Researcher: The target is a flavodoxin domain-containing protein from Spirochaetaceae: MRVAVVFFAGAKRNKVRDLAQGVADSLERQGHAVTLIDGDQSRNTKLTVYDYLVLGTSVTSPFRGRIDSRIGEFLSQAGNLLGKKSFAFVVNAPFGAQRGLSRLMDFMEREGLFLRFSEILRSREEADQVVRRLKIDR

The starting nanobody, numbered sequentially along its chain, is: QVQLQESGGGLVQAGGSLRLSCAASGSISSFFIMTWYRQAPGKQREWVATMVGSGKLYYASSVEGRFTLSRDNAKNTVYLQMNSLKPEDTAVYYCNLGRHGRDYWGQGTQVTVSS

Modeller: Every structure and effect described here comes from computational prediction, not from measurement.

Researcher: What does Phe32→Gln in the binder's CDR1 do?

Modeller: Predicted binding is greatly improved. The starting design has no reliable placement on the target, whereas this variant settles with Gln32 against the target's helical residues Glu109 and Arg110. A polar side chain may suit that charged patch better than a phenyl ring. This variant becomes the template, the best design so far, on which new mutations are made.

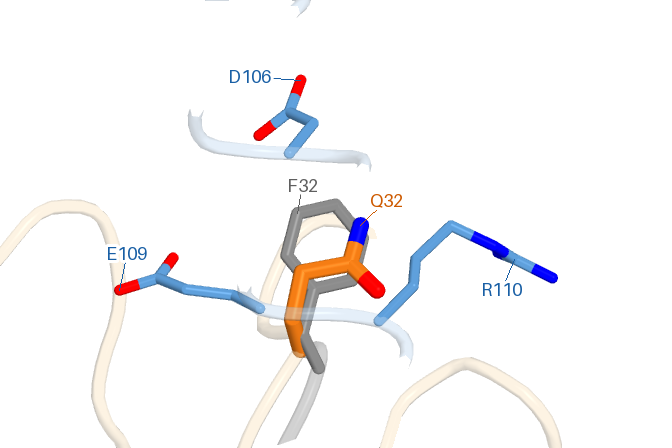
Phe32→Gln is shown near target Asp106, Glu109 and Arg110, with the old side chain gray, the new one orange and target residues blue. Throughout, dashed lines are the polar contacts of just the one model drawn; the text counts only contacts that most of the models share.

Researcher: And Ser54→Ala, in CDR2?

Modeller: It is computed to be strongly unfavorable. Ser54 hydrogen-bonds to the backbone of target Arg110 through both its own backbone and its hydroxyl. Alanine lacks the hydroxyl, which may be why the binder no longer finds a definite position.

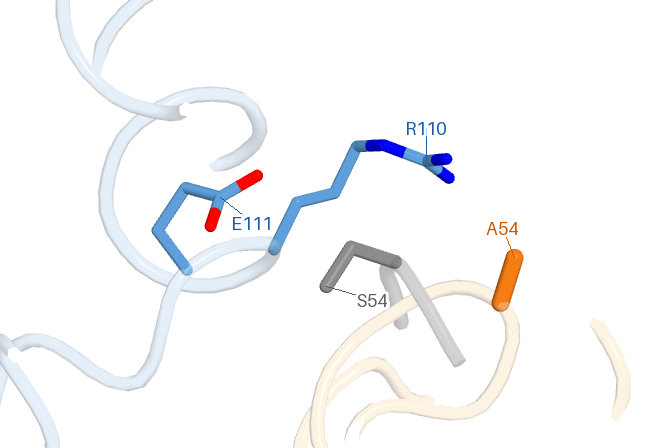
Ser54→Ala is laid onto the template's pose beside target Arg110 and Glu111.

Researcher: How does Lys56→His, in the same loop, fare?

Modeller: Predicted binding is reduced. Lys56 forms a salt bridge with target Glu111, which histidine only grazes. Being shorter and mostly uncharged, histidine probably cannot replace that pairing, so lysine stays.

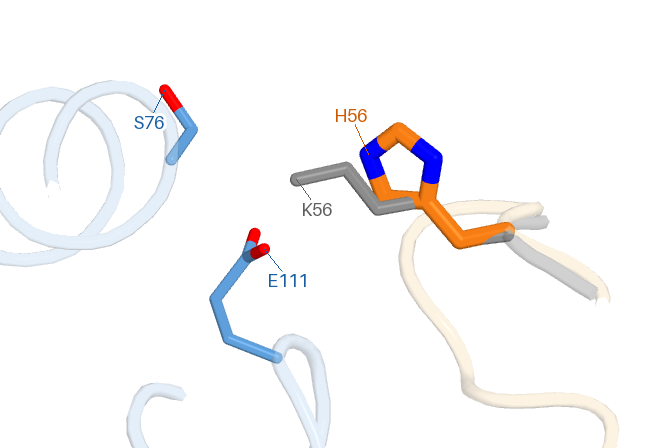
Lys56→His is shown with target Ser76 and Glu111.

Researcher: What about Ile33→Arg in CDR1?

Modeller: It is predicted to be tolerated, with essentially no change. Ile33 rests against target Glu109 and Gly112, while arginine makes no lasting contact. That suggests the isoleucine contacts contribute little here. The template keeps Ile33.

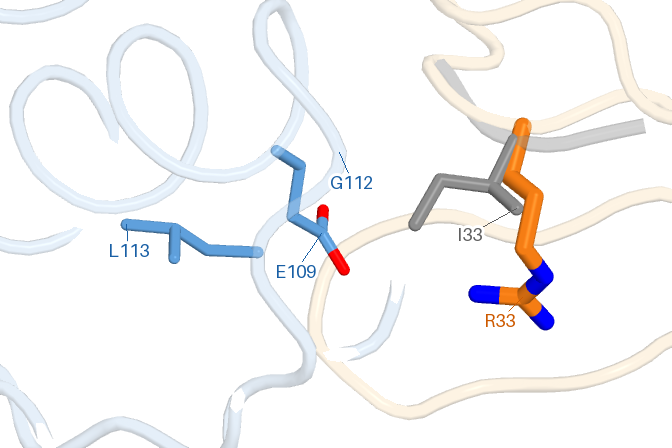
Ile33→Arg appears beside target Glu109, Gly112 and Leu113.

Researcher: What happens with Ser54→Leu?

Modeller: Predicted binding is sharply reduced. Serine's hydrogen bonds to target Arg110 give way to an uncertain placement of the whole binder. Leucine offers more nonpolar surface, but its side chain cannot bond to the target backbone.

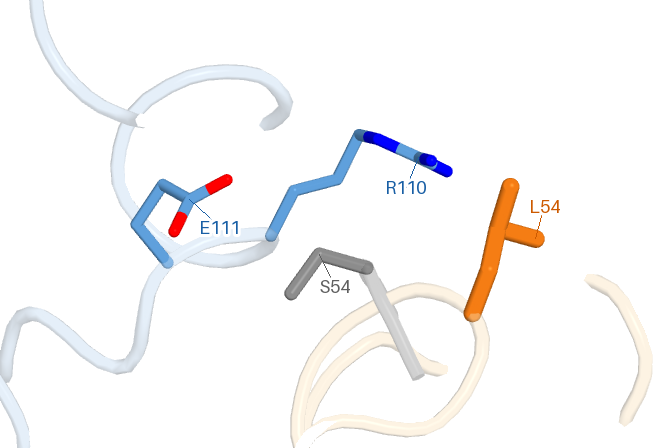
Ser54→Leu is overlaid on the template's pose near target Arg110 and Glu111.

Researcher: And Ser54→Met?

Modeller: That is predicted to be very damaging, and no dependable complex emerges. Methionine is flexible, yet it too lacks the hydroxyl that engages target Arg110. Since small alanine also fares badly, the missing hydrogen bond is a likelier common cause than bulk.

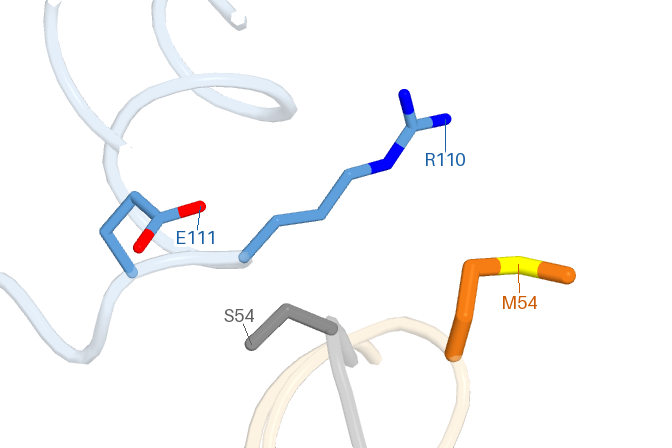
Ser54→Met is drawn with target Arg110 and Glu111.

Researcher: What do Ser54→Val and Tyr58→Ser do together in CDR2?

Modeller: The pair is computed to be highly unfavorable. In the template, Ser54 bonds to target Arg110, and Tyr58 lies against the target's loop residues Asn80 and Leu82. The variant has no settled position. With both side chains replaced at once, their shares of the loss cannot be separated.

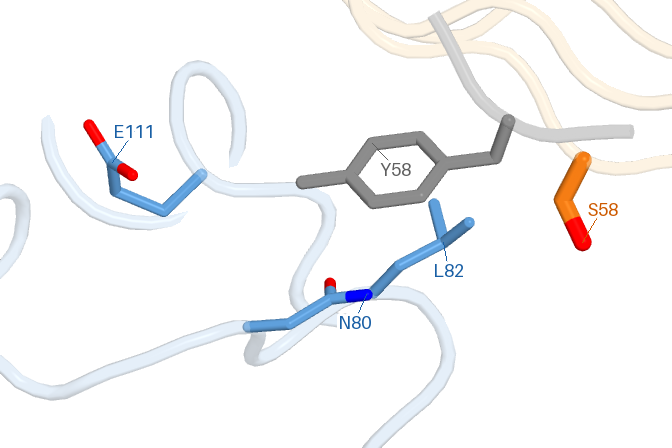
Tyr58→Ser is shown with target Asn80, Leu82 and Glu111.

Researcher: How about Gly101→Trp in CDR3?

Modeller: It is predicted to be advantageous. Glycine only brushes target Glu109 and Leu115. Tryptophan nestles against target Met105, Leu115, Phe117 and Ser118, and hydrogen-bonds to the Leu115 backbone. Its ring plausibly covers a largely hydrophobic patch that glycine leaves open. Elsewhere, binder Arg99 gains a hydrogen bond to target Ser102, while binder Ile33 eases away from target Glu109. The template now carries Gln32 and Trp101.

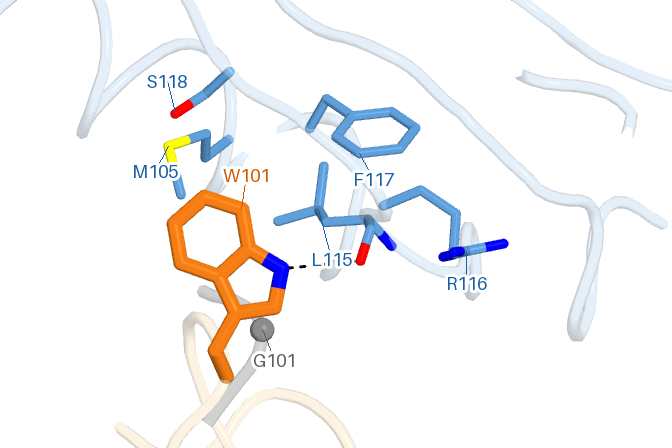
Gly101→Trp is shown among target Met105, Leu115, Arg116, Phe117 and Ser118.

Researcher: What does Gly53→Lys in CDR2 do?

Modeller: Predicted binding is greatly reduced. The backbone of Gly53 hydrogen-bonds to target Arg110, and with lysine the binder cannot be placed reliably. A side chain may crowd this close approach or disturb a loop shape that glycine permits.

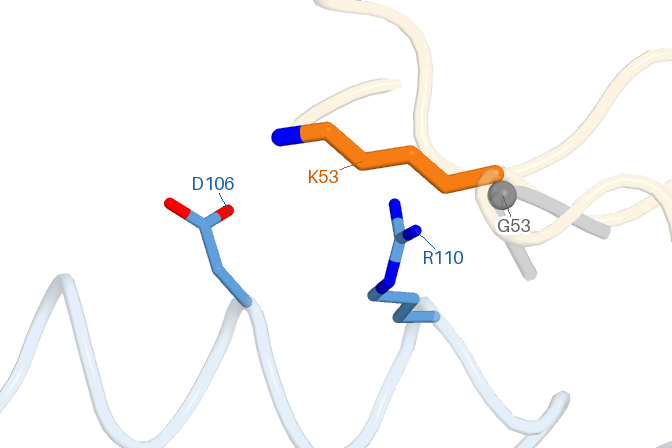
Gly53→Lys is laid onto the template's pose by target Asp106 and Arg110.

Researcher: And Ser54→Asp combined with Tyr58→Asn?

Modeller: This variant is computed to be strongly unfavorable. The binder sits differently, and Asp54 has no stable contact to replace serine's bonds with target Arg110. Asn58 still lies against target Asn80 and Leu82, adding hydrogen bonds to both backbones and to the Asn80 side chain. New bonds at one position need not mean a better interface overall, and neither mutation is kept.

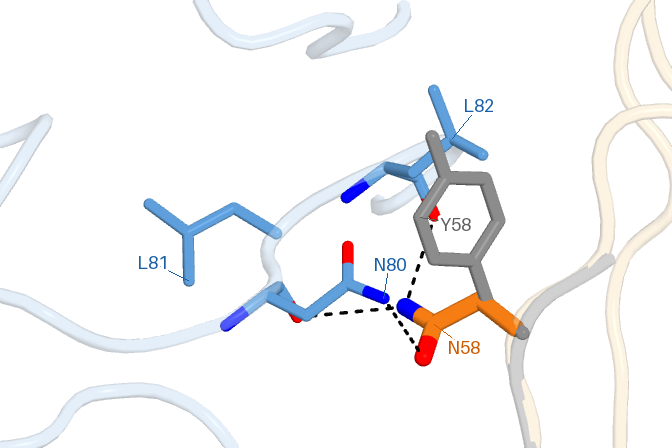
Tyr58→Asn is shown near target Asn80, Leu81 and Leu82, with the template laid onto the variant's pose.

Researcher: What about Ile33→Thr in CDR1 with Val52→Asp in CDR2?

Modeller: Together they are predicted to be severely damaging. In the template, Ile33 only skims target Glu109 and Gly112, while Val52 fits against target Arg110, Glu111 and Gly112. The variant lacks a convincing placement. Putting a carboxylate near Glu111 could be costly, but no variant isolates that mutation.

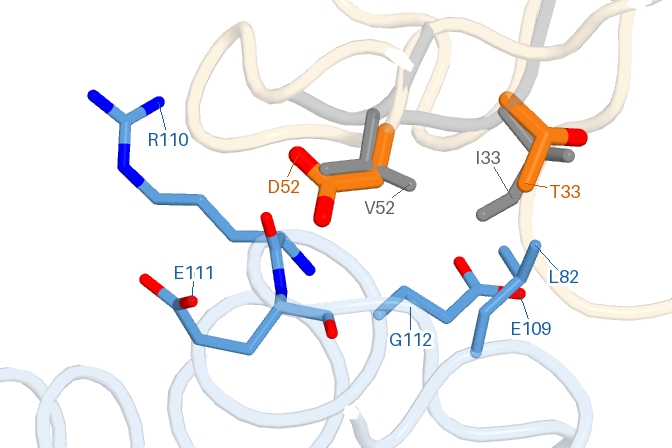
Val52→Asp and Ile33→Thr are overlaid on the template's pose with target Leu82, Glu109, Arg110, Glu111 and Gly112.

Researcher: How does Gly53→Arg fare?

Modeller: It is computed to be very unfavorable. Where glycine's backbone bonds to target Arg110, arginine leaves the binder without a clear position. As with lysine, either added bulk or repulsion from Arg110 could contribute.

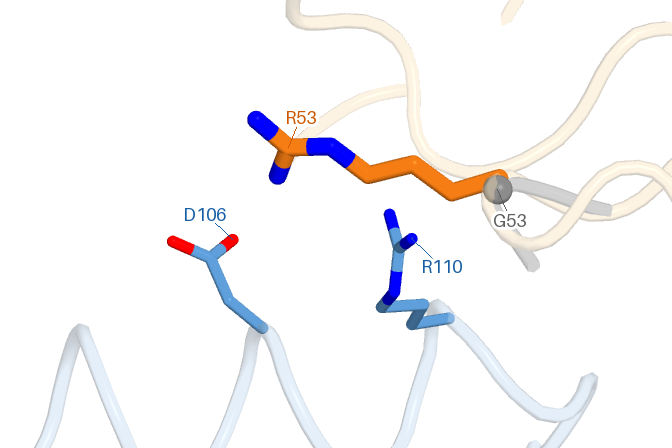
Gly53→Arg is superimposed on the template's pose near target Asp106 and Arg110.

Researcher: And Gly53→Asp?

Modeller: Predicted binding is again sharply reduced. Aspartate could in principle pair with target Arg110, glycine's hydrogen-bond partner, yet no trustworthy complex results. Since both charges fare badly, the likelier requirement is glycine's small size or backbone freedom.

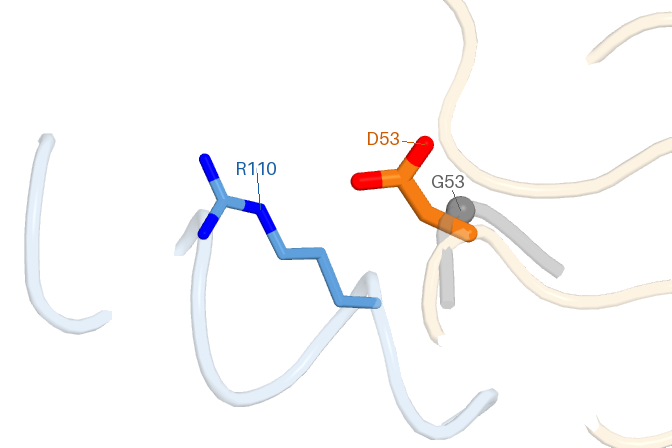
Gly53→Asp is drawn beside target Arg110.

Researcher: What comes of Gln32→His in CDR1 with Trp101→Phe in CDR3?

Modeller: The combination is computed to be favorable. His32 keeps glutamine's contacts with target Glu109 and Arg110 and also reaches Asp106. Phe101 gives up the hydrogen bond to the target's Leu115 backbone, but still meets Met105, Leu115, Phe117 and Ser118, and adds Arg116. Binder Ile33 returns to target Glu109, and binder Ser54 gains a hydrogen bond to target Glu111. The overall fit may be closer, though neither mutation can take the credit alone. Both enter the template.

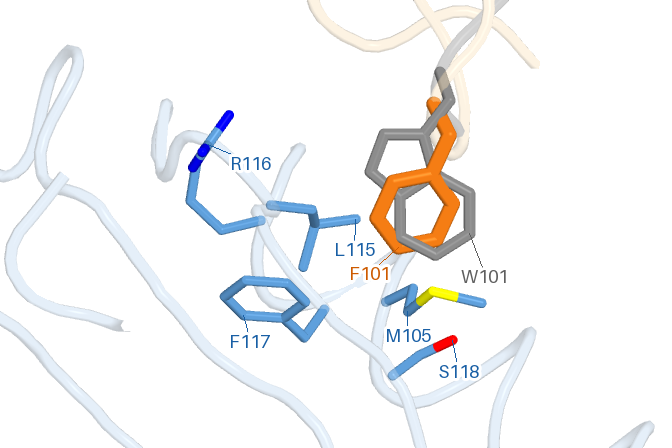
Trp101→Phe is shown among target Met105, Leu115, Arg116, Phe117 and Ser118.

Researcher: And Ser30→Thr in CDR1 with Tyr58→Thr in CDR2?

Modeller: That pair is predicted to be highly damaging. Neither residue at binder position 30 touches the target consistently. Thr58 retains tyrosine's contact with target Leu82 but not with Asn80. Binder Ser54 now leans on target Arg110 but loses its bond to Glu111, and binder Lys56 loses a hydrogen bond to the backbone of target Ser76. The tyrosine ring may help seat CDR2, although an effect of Thr30 cannot be excluded. The template stays as it is.

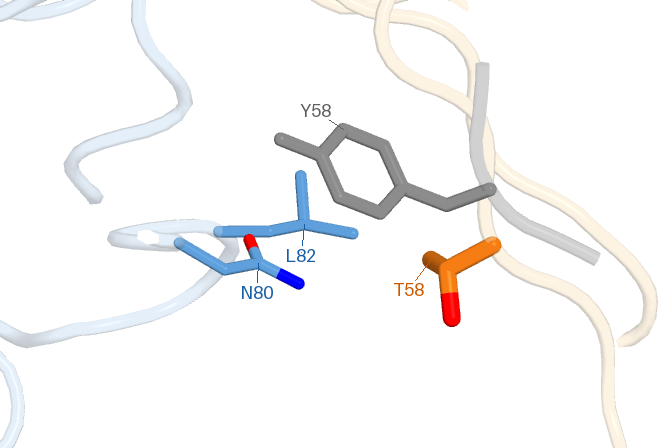
Tyr58→Thr appears with target Asn80 and Leu82.

Researcher: Which design is best overall?

Modeller: The one carrying Phe32→His and Gly101→Phe relative to the start. Its predicted binding is greatly improved, and its interface is modelled with confidence.

Its sequence is: QVQLQESGGGLVQAGGSLRLSCAASGSISSFHIMTWYRQAPGKQREWVATMVGSGKLYYASSVEGRFTLSRDNAKNTVYLQMNSLKPEDTAVYYCNLGRHFRDYWGQGTQVTVSS

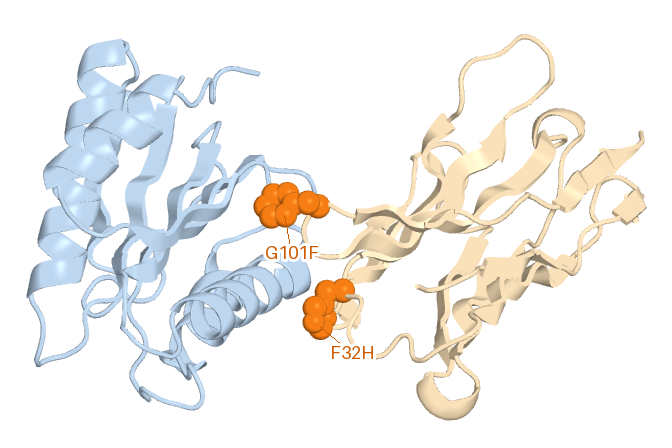
The whole final complex shows the target in pale blue and the binder in pale orange, with the changed side chains, His32 and Phe101, as orange spheres.

Researcher: What does this target want from a binder?

Modeller: The predictions favor gripping the target's helical stretch from Ser102 to Glu111 with all three CDRs. In CDR2, they favor Gly53 and Ser54 for hydrogen bonds to target Arg110, and Lys56 for a salt bridge to target Glu111. Nonpolar Val52 against the helix end and aromatic Tyr58 against target Asn80 and Leu82 look worth keeping, though that evidence comes from paired mutations.

In CDR1, they favor polar glutamine or histidine at position 32. In CDR3, they favor an aromatic ring at position 101, over target Met105, Leu115 and Phe117. Binder Arg99 and His100 form a salt bridge and a hydrogen bond, respectively, with target Asp106, but no variant tests them.

The predictions argue against adding a side chain at binder position 53, replacing Ser54, removing the charge at 56 or returning to phenylalanine at 32, and, less certainly, against an acid at 52 or a small residue at 58.